# Reading a nanobody interface on a DUF2750 protein

The target is a DUF2750 domain-containing protein from Bacillales: MKLIKQFILKRPAEKRLTYFYAMVVTDEQVWLLRDKNNGDLLLLEDEGEYHFLLPVWPSRSFAEIEAAKIDHNSYEAFNVPLTTFLDDILVDIENDRGIAVIFPNGKDSNIQSRDEIKEMIRNL

The starting binder is a 116-residue nanobody: QLQLVESGGGLVQAGGSMRLSCAASGTITNYHMGWHRQAPGKQRELVAKIFLNNTVYDDSVKGRFTISRDNTKNTVYLQMNSLKVEDTAVYYCAAKKGWLGDYDYWGQGTQVTVSS

This is the structural model for those sequences.
Amino acid sequence: MKLIKQFILKRPAEKRLTYFYAMVVTDEQVWLLRDKNNGDLLLLEDEGEYHFLLPVWPSRSFAEIEAAKIDHNSYEAFNVPLTTFLDDILVDIENDRGIAVIFPNGKDSNIQSRDEIKEMIRNL
Amino acid sequence: QLQLVESGGGLVQAGGSMRLSCAASGTITNYHMGWHRQAPGKQRELVAKIFLNNTVYDDSVKGRFTISRDNTKNTVYLQMNSLKVEDTAVYYCAAKKGWLGDYDYWGQGTQVTVSS
Repeated sequence: MKLIKQFILKRPAEKRLTYFYAMVVTDEQVWLLRDKNNGDLLLLEDEGEYHFLLPVWPSRSFAEIEAAKIDHNSYEAFNVPLTTFLDDILVDIENDRGIAVIFPNGKDSNIQSRDEIKEMIRNL
Repeated sequence: QLQLVESGGGLVQAGGSMRLSCAASGTITNYHMGWHRQAPGKQRELVAKIFLNNTVYDDSVKGRFTISRDNTKNTVYLQMNSLKVEDTAVYYCAAKKGWLGDYDYWGQGTQVTVSS
């Protein structure tokens, strides 16, 4: 199990993006990180055009691996329905000039807008 | 406009239990609901919050307090067990729709006093 997860984590961002879509369509859930004590979403600083980035993962275990790299004790994984993610969370995020970053591994990742995610899911 | 009304506060001895209720004037299913408290001379602090099946608690109340809701009654509850003197505060119910930003709607508060 751990070896298989490390293999997936080392793949290029494009392959992890494909994996993400396959999993979230099947499970109808998206995994995020939140502050353990106040429940605020973990947001990452963007040096580019976005106010912040919202990192998301296809499973609890992948989110937990990344939480441990950021801060061992501050963040926990939680999940929401795919519809809540698309129609509630991402609407709020993009209204505040943020964007989703899909399945980051500490080295690379893909940024995806709400519209891009909805289009990709519709074509699966 | 969503209106929130707290009830259930009062005087209780340390170690005791109390249940707070927050009645909402409308549907709360899609609201982030929270309980906050403010002790004399202190800033208001989050105690617990709930959205759908997700709950979050401040460290000081974990294992002792439970937030829950009944969407059919438009009511949120805070079950407080093993109460301590330091839990003495005015408890406020609050609601917001979005994931970011401050709570938009606040109740009037209900006093909880824990005596030793």

Numbering is sequential along each chain and follows no antibody scheme. Every structure and outcome here is a computed prediction, untested by experiment.

The site has two parts. The binder's CDR2, helped by framework Leu46, meets a polar stretch from target Arg34 to Asp40. Its CDR3 meets a hydrophobic patch of target Leu41, Phe78, Ile89 and Ile93, bordered by the helical residues Asp88 and Asp92. Each variant is built on the best design so far, called the template, and compared with it.

## 1. p.Lys49Tyr and p.Trp99Ile

Q: Quick sanity check on p.Lys49Tyr with p.Trp99Ile: predicted gain, loss, or wash?

A: Loss. In the template, binder Lys49 forms a salt bridge with target Asp40, while binder Trp99 lies against target Leu41, Phe78, Asp88 and Ile89. The variant gives up both the charge and the indole ring, and cannot be placed reliably. Either change could be responsible.

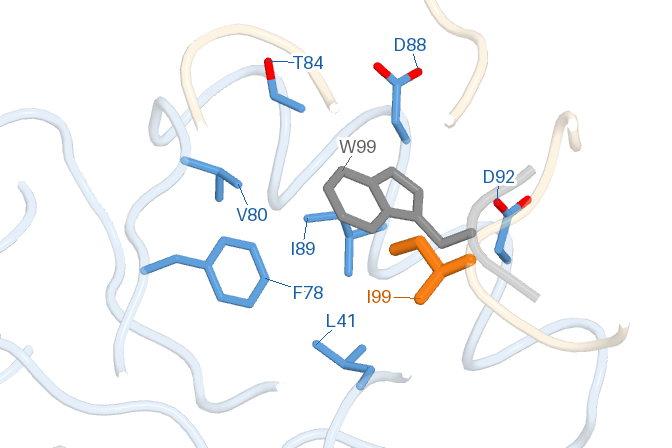
Binder p.Trp99Ile near target Leu41, Phe78, Asp88 and Ile89, with the old side chain gray, the new one orange and target residues blue. These views use one predicted model apiece and draw its polar contacts as dashes; the text goes by what most predictions agree on, which may be fewer bonds.

## 2. p.Gly98Asn

Q: Tell me, is binding predicted to be better or worse with p.Gly98Asn?

A: Worse. Gly98 in the binder's CDR3 only grazes target Asp92, and the variant's position is uncertain, so contacts do not explain this. Asparagine may fit this loop poorly.

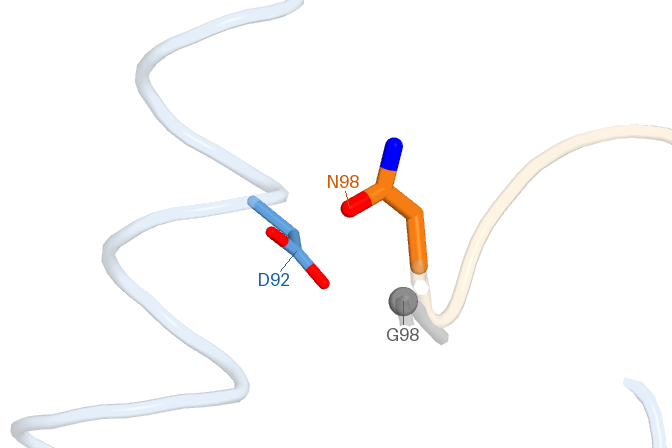
Binder p.Gly98Asn beside target Asp92.

## 3. p.Phe51Asn and p.Trp99Leu

Q: Categorise p.Phe51Asn with p.Trp99Leu: affinity-enhancing, affinity-reducing, or affinity-neutral?

A: Affinity-reducing, by prediction. Binder Phe51 brushes target Asp88, to which binder Trp99 donates a hydrogen bond. Leucine's side chain cannot supply that bond, and both aromatic groups go at once. No dependable arrangement emerges.

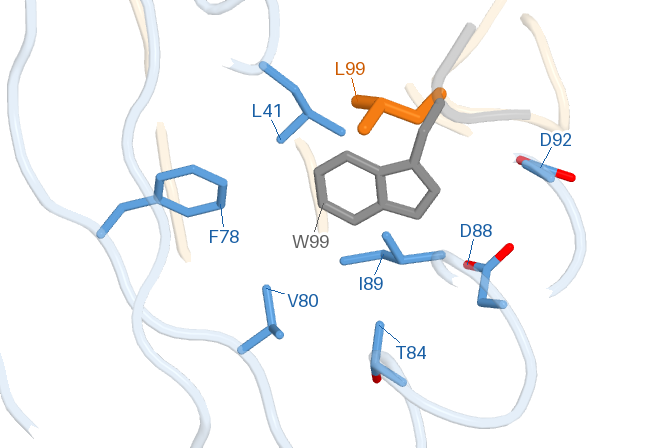
Binder p.Trp99Leu, overlaid on the template's pose, near target Phe78, Asp88 and Ile89.

## 4. p.Tyr57Glu and p.Trp99Ile

Q: Would you expect p.Tyr57Glu with p.Trp99Ile to destabilise the complex?

A: Yes, it is likely destabilised, and its geometry is unclear. Binder Tyr57 only skims target Lys36 and Asn37, so suspicion falls on losing the well-packed Trp99, though this pair cannot prove it.

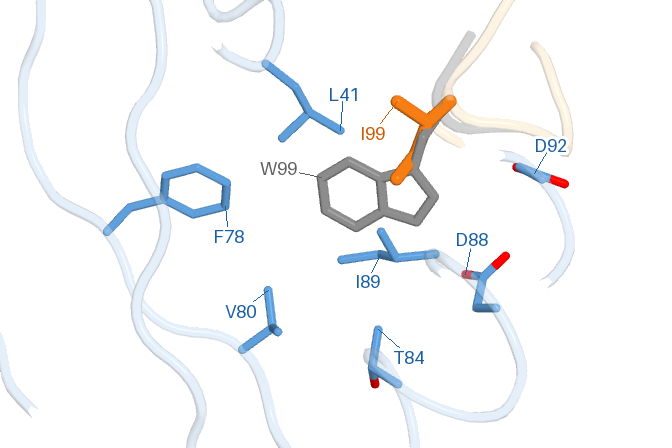
Binder p.Trp99Ile, overlaid on the template's pose, near target Leu41, Phe78 and Ile89.

## 5. p.Val56Gln and p.Trp99Tyr

Q: A quick check on p.Val56Gln with p.Trp99Tyr: computed gain, loss, or wash?

A: Loss, with no trustworthy placement. Binder Val56 rests against target Arg34, Asn38 and Gly39, where flexible, polar glutamine may pack less well. Tyrosine keeps binder position 99 aromatic but is smaller and moves the hydrogen-bond donor.

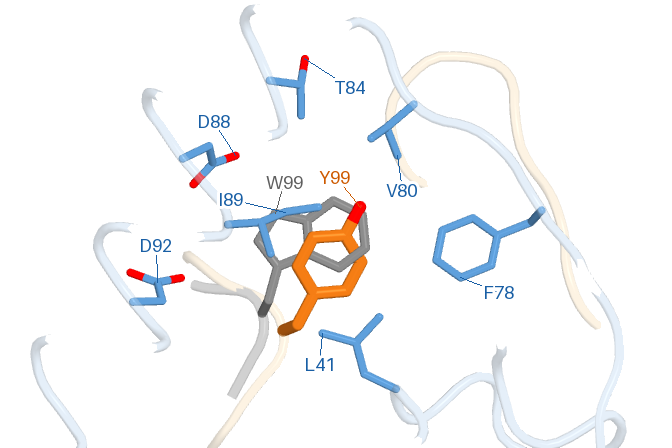
Binder p.Trp99Tyr, overlaid on the template's pose, near target Phe78, Asp88 and Asp92.

## 6. p.Asp58Arg and p.Leu100Asp

Q: Do p.Asp58Arg and p.Leu100Asp leave modelled binding better or worse than the template's?

A: Worse. Binder Asp58 hardly reaches target Asn37, whereas binder Leu100 sits against target Ile93. The new contacts are uncertain, but a carboxylate beside isoleucine would plausibly shed water without gaining a partner.

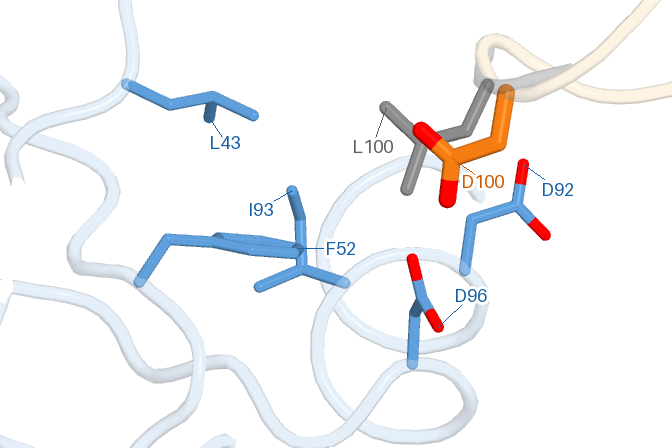
Binder p.Leu100Asp, overlaid on the template's pose, near target Phe52, Ile93 and Asp96.

## 7. p.Phe51Arg

Q: Is p.Phe51Arg predicted to be affinity-enhancing, affinity-reducing, or affinity-neutral?

A: Affinity-reducing. Binder Phe51 lies near target Asp88, so arginine might seem to offer a salt bridge, yet the variant finds no convincing fit. Opposite charge alone is apparently not enough.

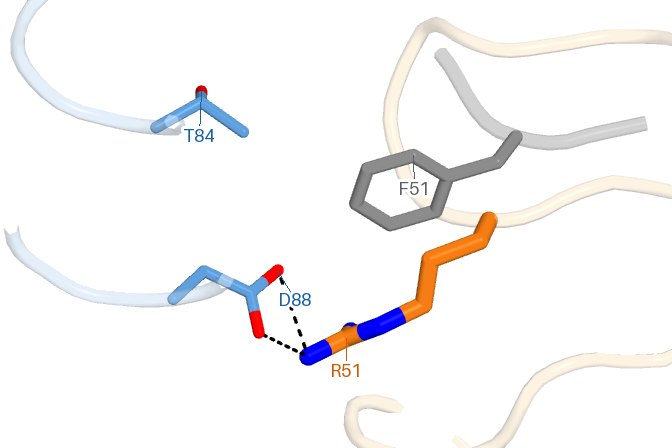
Binder p.Phe51Arg beside target Thr84 and Asp88.

## 8. p.Lys49Gln and p.Leu100Met

Q: Should we expect p.Lys49Gln with p.Leu100Met to destabilise the complex?

A: Yes, that is the prediction. Glutamine cannot replace lysine's salt bridge to target Asp40, and methionine is more flexible than the leucine lying against target Ile93. The new interface is undefined, and the two effects cannot be separated.

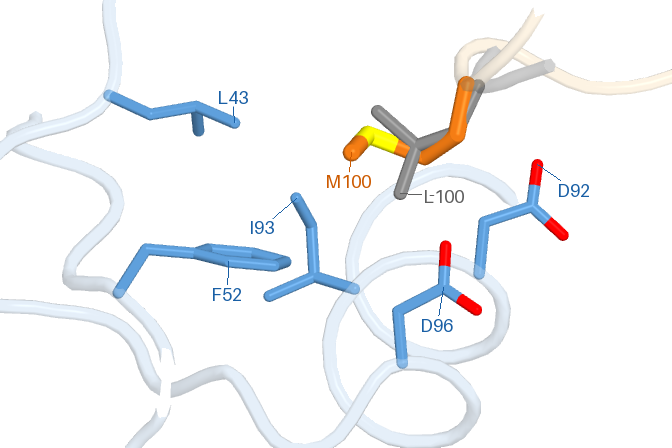
Binder p.Leu100Met near target Leu43, Phe52 and Ile93.

## 9. p.Val56Ala

Q: Quick sanity check on p.Val56Ala: predicted gain, loss, or wash?

A: Loss. Alanine removes two methyl groups where the binder meets target Arg34, Asn38 and Gly39. Reduced packing is a reasonable inference, although no reliable structure confirms it.

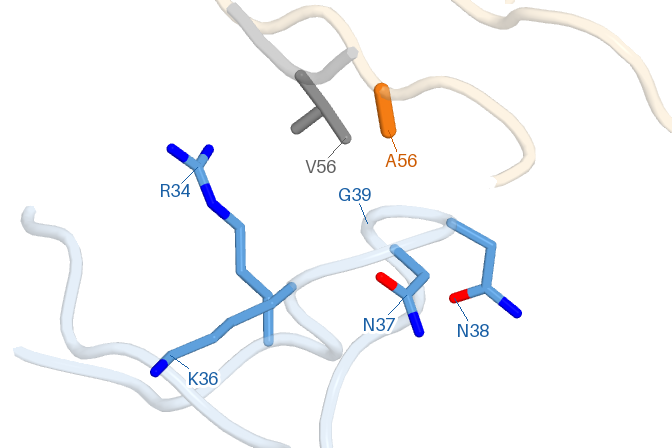
Binder p.Val56Ala near target Arg34, Asn38 and Gly39.

## 10. p.Lys49Leu and p.Gly98Tyr

Q: Tell me, do p.Lys49Leu and p.Gly98Tyr make expected binding better or worse?

A: Worse, and the binder's placement is doubtful. Leucine can make neither lysine's salt bridge to target Asp40 nor its hydrogen bond to the target's Asn38 backbone. Tyrosine may also crowd CDR3 near target Asp92.

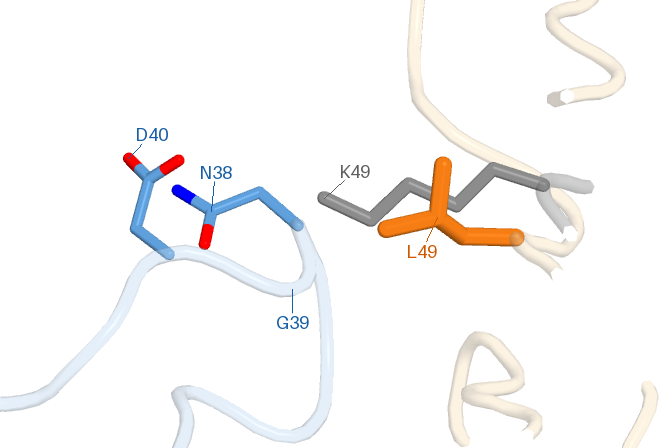
Binder p.Lys49Leu beside target Asn38, Gly39 and Asp40.

## 11. p.Trp99Leu

Q: Categorise p.Trp99Leu alone: affinity-enhancing, affinity-reducing, or affinity-neutral?

A: Affinity-reducing, as computed. This isolates binder Trp99. The new contacts are unresolved, but hydrophobicity alone seems insufficient: leucine lacks both the broad ring spanning target Leu41, Phe78 and Ile89 and the donor for target Asp88.

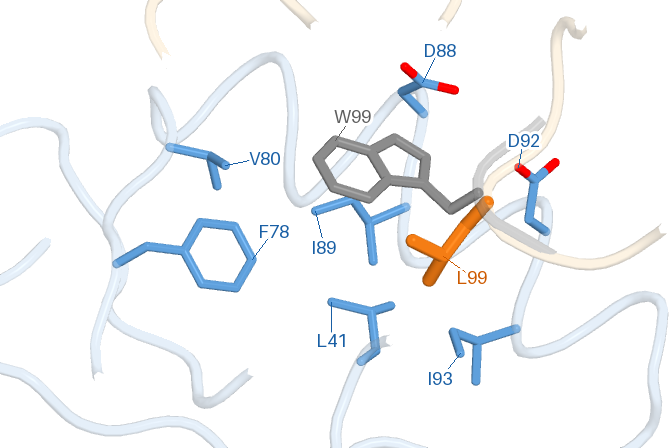
Binder p.Trp99Leu, overlaid on the template's pose, near target Leu41, Phe78, Asp88 and Ile89.

## 12. p.Leu100Gln

Q: Would you expect p.Leu100Gln to destabilise the complex?

A: Yes, it is likely destabilised. An amide replaces the hydrocarbon touching target Ile93, and no clear binding mode remains. Even uncharged polarity seems unwelcome here.

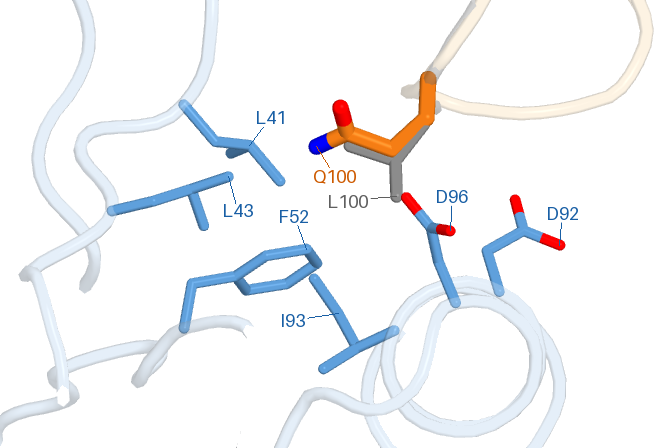
Binder p.Leu100Gln, overlaid on the template's pose, near target Leu43, Phe52 and Ile93.

## 13. p.Val56Thr

Q: A quick check on p.Val56Thr: modelled gain, loss, or wash?

A: Loss, with an uncertain fit. Threonine keeps valine's branched shape but swaps a methyl for a hydroxyl. This suggests that nonpolar surface matters against target Arg34 and Gly39, despite the polar surroundings.

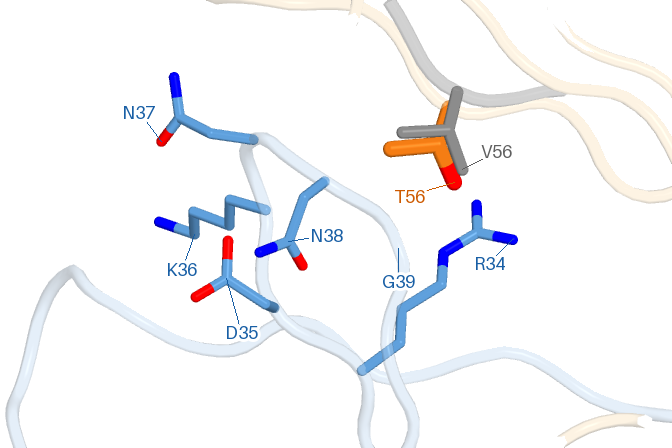
Binder p.Val56Thr near target Arg34, Asn38 and Gly39.

## 14. p.Val56Glu

Q: Does p.Val56Glu leave predicted binding better or worse than the template's?

A: Worse. Target Arg34 and Lys36 offer positive charges, but no credible pairing emerges. Glutamate may sacrifice valine's packing while approaching the target's acidic Asp35 and Glu76.

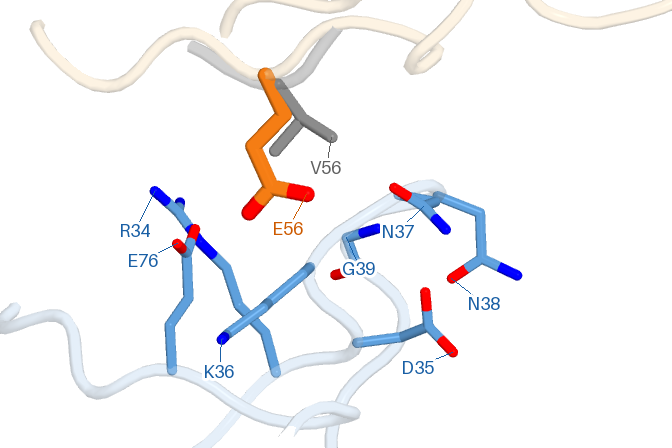
Binder p.Val56Glu, overlaid on the template's pose, near target Arg34, Asp35, Lys36 and Glu76.

## 15. p.Phe51Tyr

Q: Is p.Phe51Tyr predicted to be affinity-enhancing, affinity-reducing, or affinity-neutral?

A: Affinity-enhancing. Phenylalanine's glancing contact with target Asp88 becomes a hydrogen bond. Tyrosine keeps the ring that arginine and asparagine lack, and that ring probably holds the added hydroxyl toward the carboxylate. This variant becomes the template.

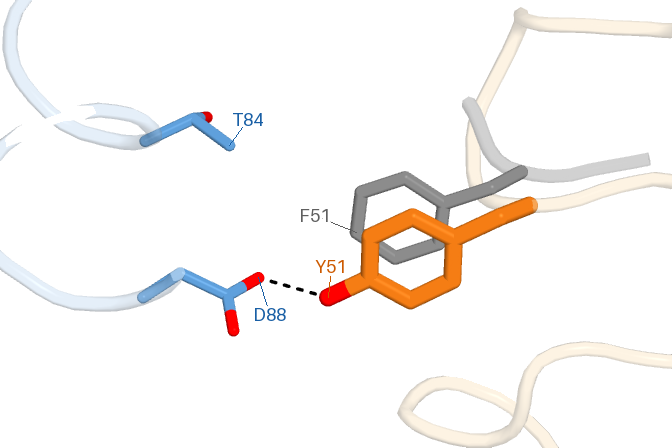
Binder p.Phe51Tyr beside target Thr84 and Asp88.

## 16. p.Asn53Asp and p.Gly98Ser

Q: Would you expect p.Asn53Asp with p.Gly98Ser to destabilise the complex?

A: No, it is likely stabilised. Binder position 53 has no consistent target contact before or after, and serine, like glycine, only grazes target Asp92. Binder Tyr51 now also packs against target Asp88, perhaps through a small shift, but the contacts do not reveal which mutation helps. Both are carried forward.

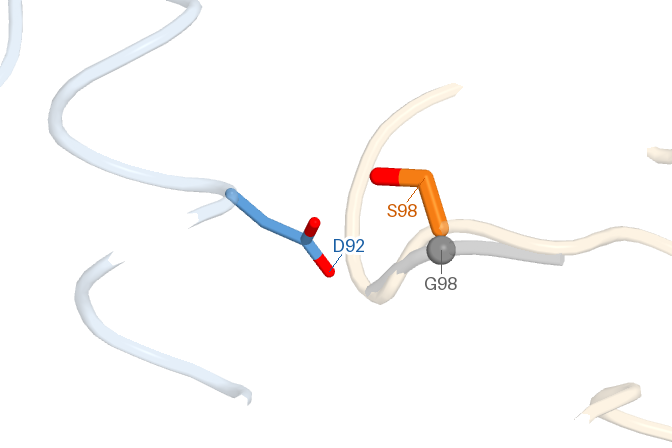
Binder p.Gly98Ser beside target Asp92.

## 17. p.Lys97Trp and p.Trp99Arg

Q: Quick sanity check on p.Lys97Trp with p.Trp99Arg: predicted gain, loss, or wash?

A: A large loss, with no dependable structure. Arginine would bring charge to the hydrophobic patch that binder Trp99 covers. Tryptophan at binder position 97, where lysine only skims target Asp92, apparently cannot compensate and may do harm itself. The template is unchanged.

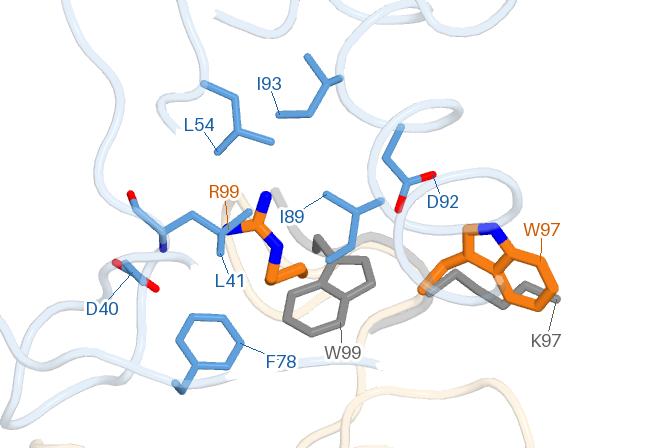
Binder p.Lys97Trp and p.Trp99Arg, overlaid on the template's pose, near target Leu41, Phe78, Ile89 and Asp92.

## 18. p.Asn30Ser and p.Val56Trp

Q: Tell me, do p.Asn30Ser and p.Val56Trp leave predicted binding better or worse?

A: Better. In this template, binder Val56 rests on target Arg34 and Gly39. Tryptophan keeps those contacts, extends over target Lys36, Asn37 and Asn38, and hydrogen-bonds to the Lys36 backbone. Binder position 30, in CDR1, makes no steady contact either way, so tryptophan is the likelier contributor, though it is not tested alone.

Elsewhere, binder Ser98 gains a hydrogen bond to target Asp92, binder Leu46 loses its packing against target Asn38, and binder Trp99 loses its hydrogen bond to target Asp88. Both mutations are kept.

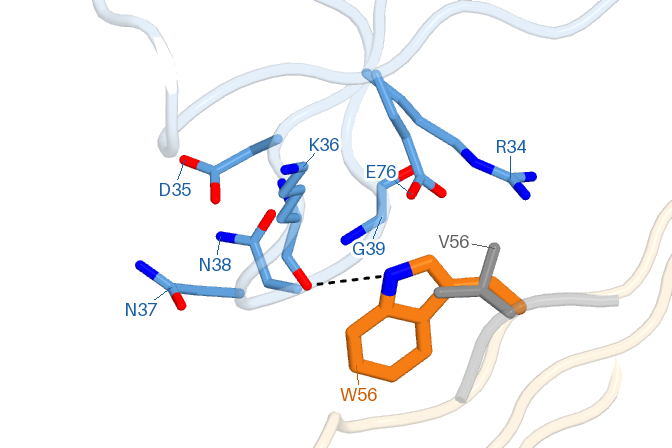
Binder p.Val56Trp near target Arg34, Lys36, Asn37, Asn38 and Gly39.

## What this target wants

The best design carries p.Asn30Ser, p.Phe51Tyr, p.Asn53Asp, p.Val56Trp and p.Gly98Ser: QLQLVESGGGLVQAGGSMRLSCAASGTITSYHMGWHRQAPGKQRELVAKIYLDNTWYDDSVKGRFTISRDNTKNTVYLQMNSLKVEDTAVYYCAAKKSWLGDYDYWGQGTQVTVSS

It is predicted to bind far better than the start, with a confidently modelled interface.

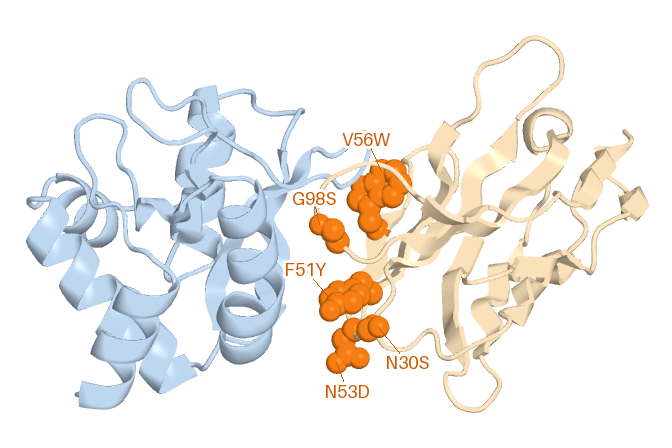
The final complex, with the target pale blue, the binder pale orange and side chains that differ from the start as orange spheres.

In CDR3, the predictions favor tryptophan at binder position 99, covering target Leu41, Phe78 and Ile89 while its backbone bonds to target Asp92. Its breadth probably matters more than its hydrogen bond to target Asp88, which the best design lacks. They also favor leucine at 100, against target Phe52, Ile93 and Asp96, and accommodate a small serine at 98, bonded to target Asp92.

In CDR2, they favor lysine at binder position 49 for target Asp40 and the adjacent backbone, tyrosine at 51 for target Asp88, and a broad tryptophan at 56 along the target's loop. Binder Thr55 adds a backbone hydrogen bond to target Arg34, and framework Lys62 a salt bridge to target Glu76.

On the binder, the predictions argue against replacing Trp99, shrinking position 56 or making it polar, and placing polarity at 100, arginine at 51 or asparagine at 98. Removing the charge at 49 also looks unfavorable, although that evidence comes only from paired mutations.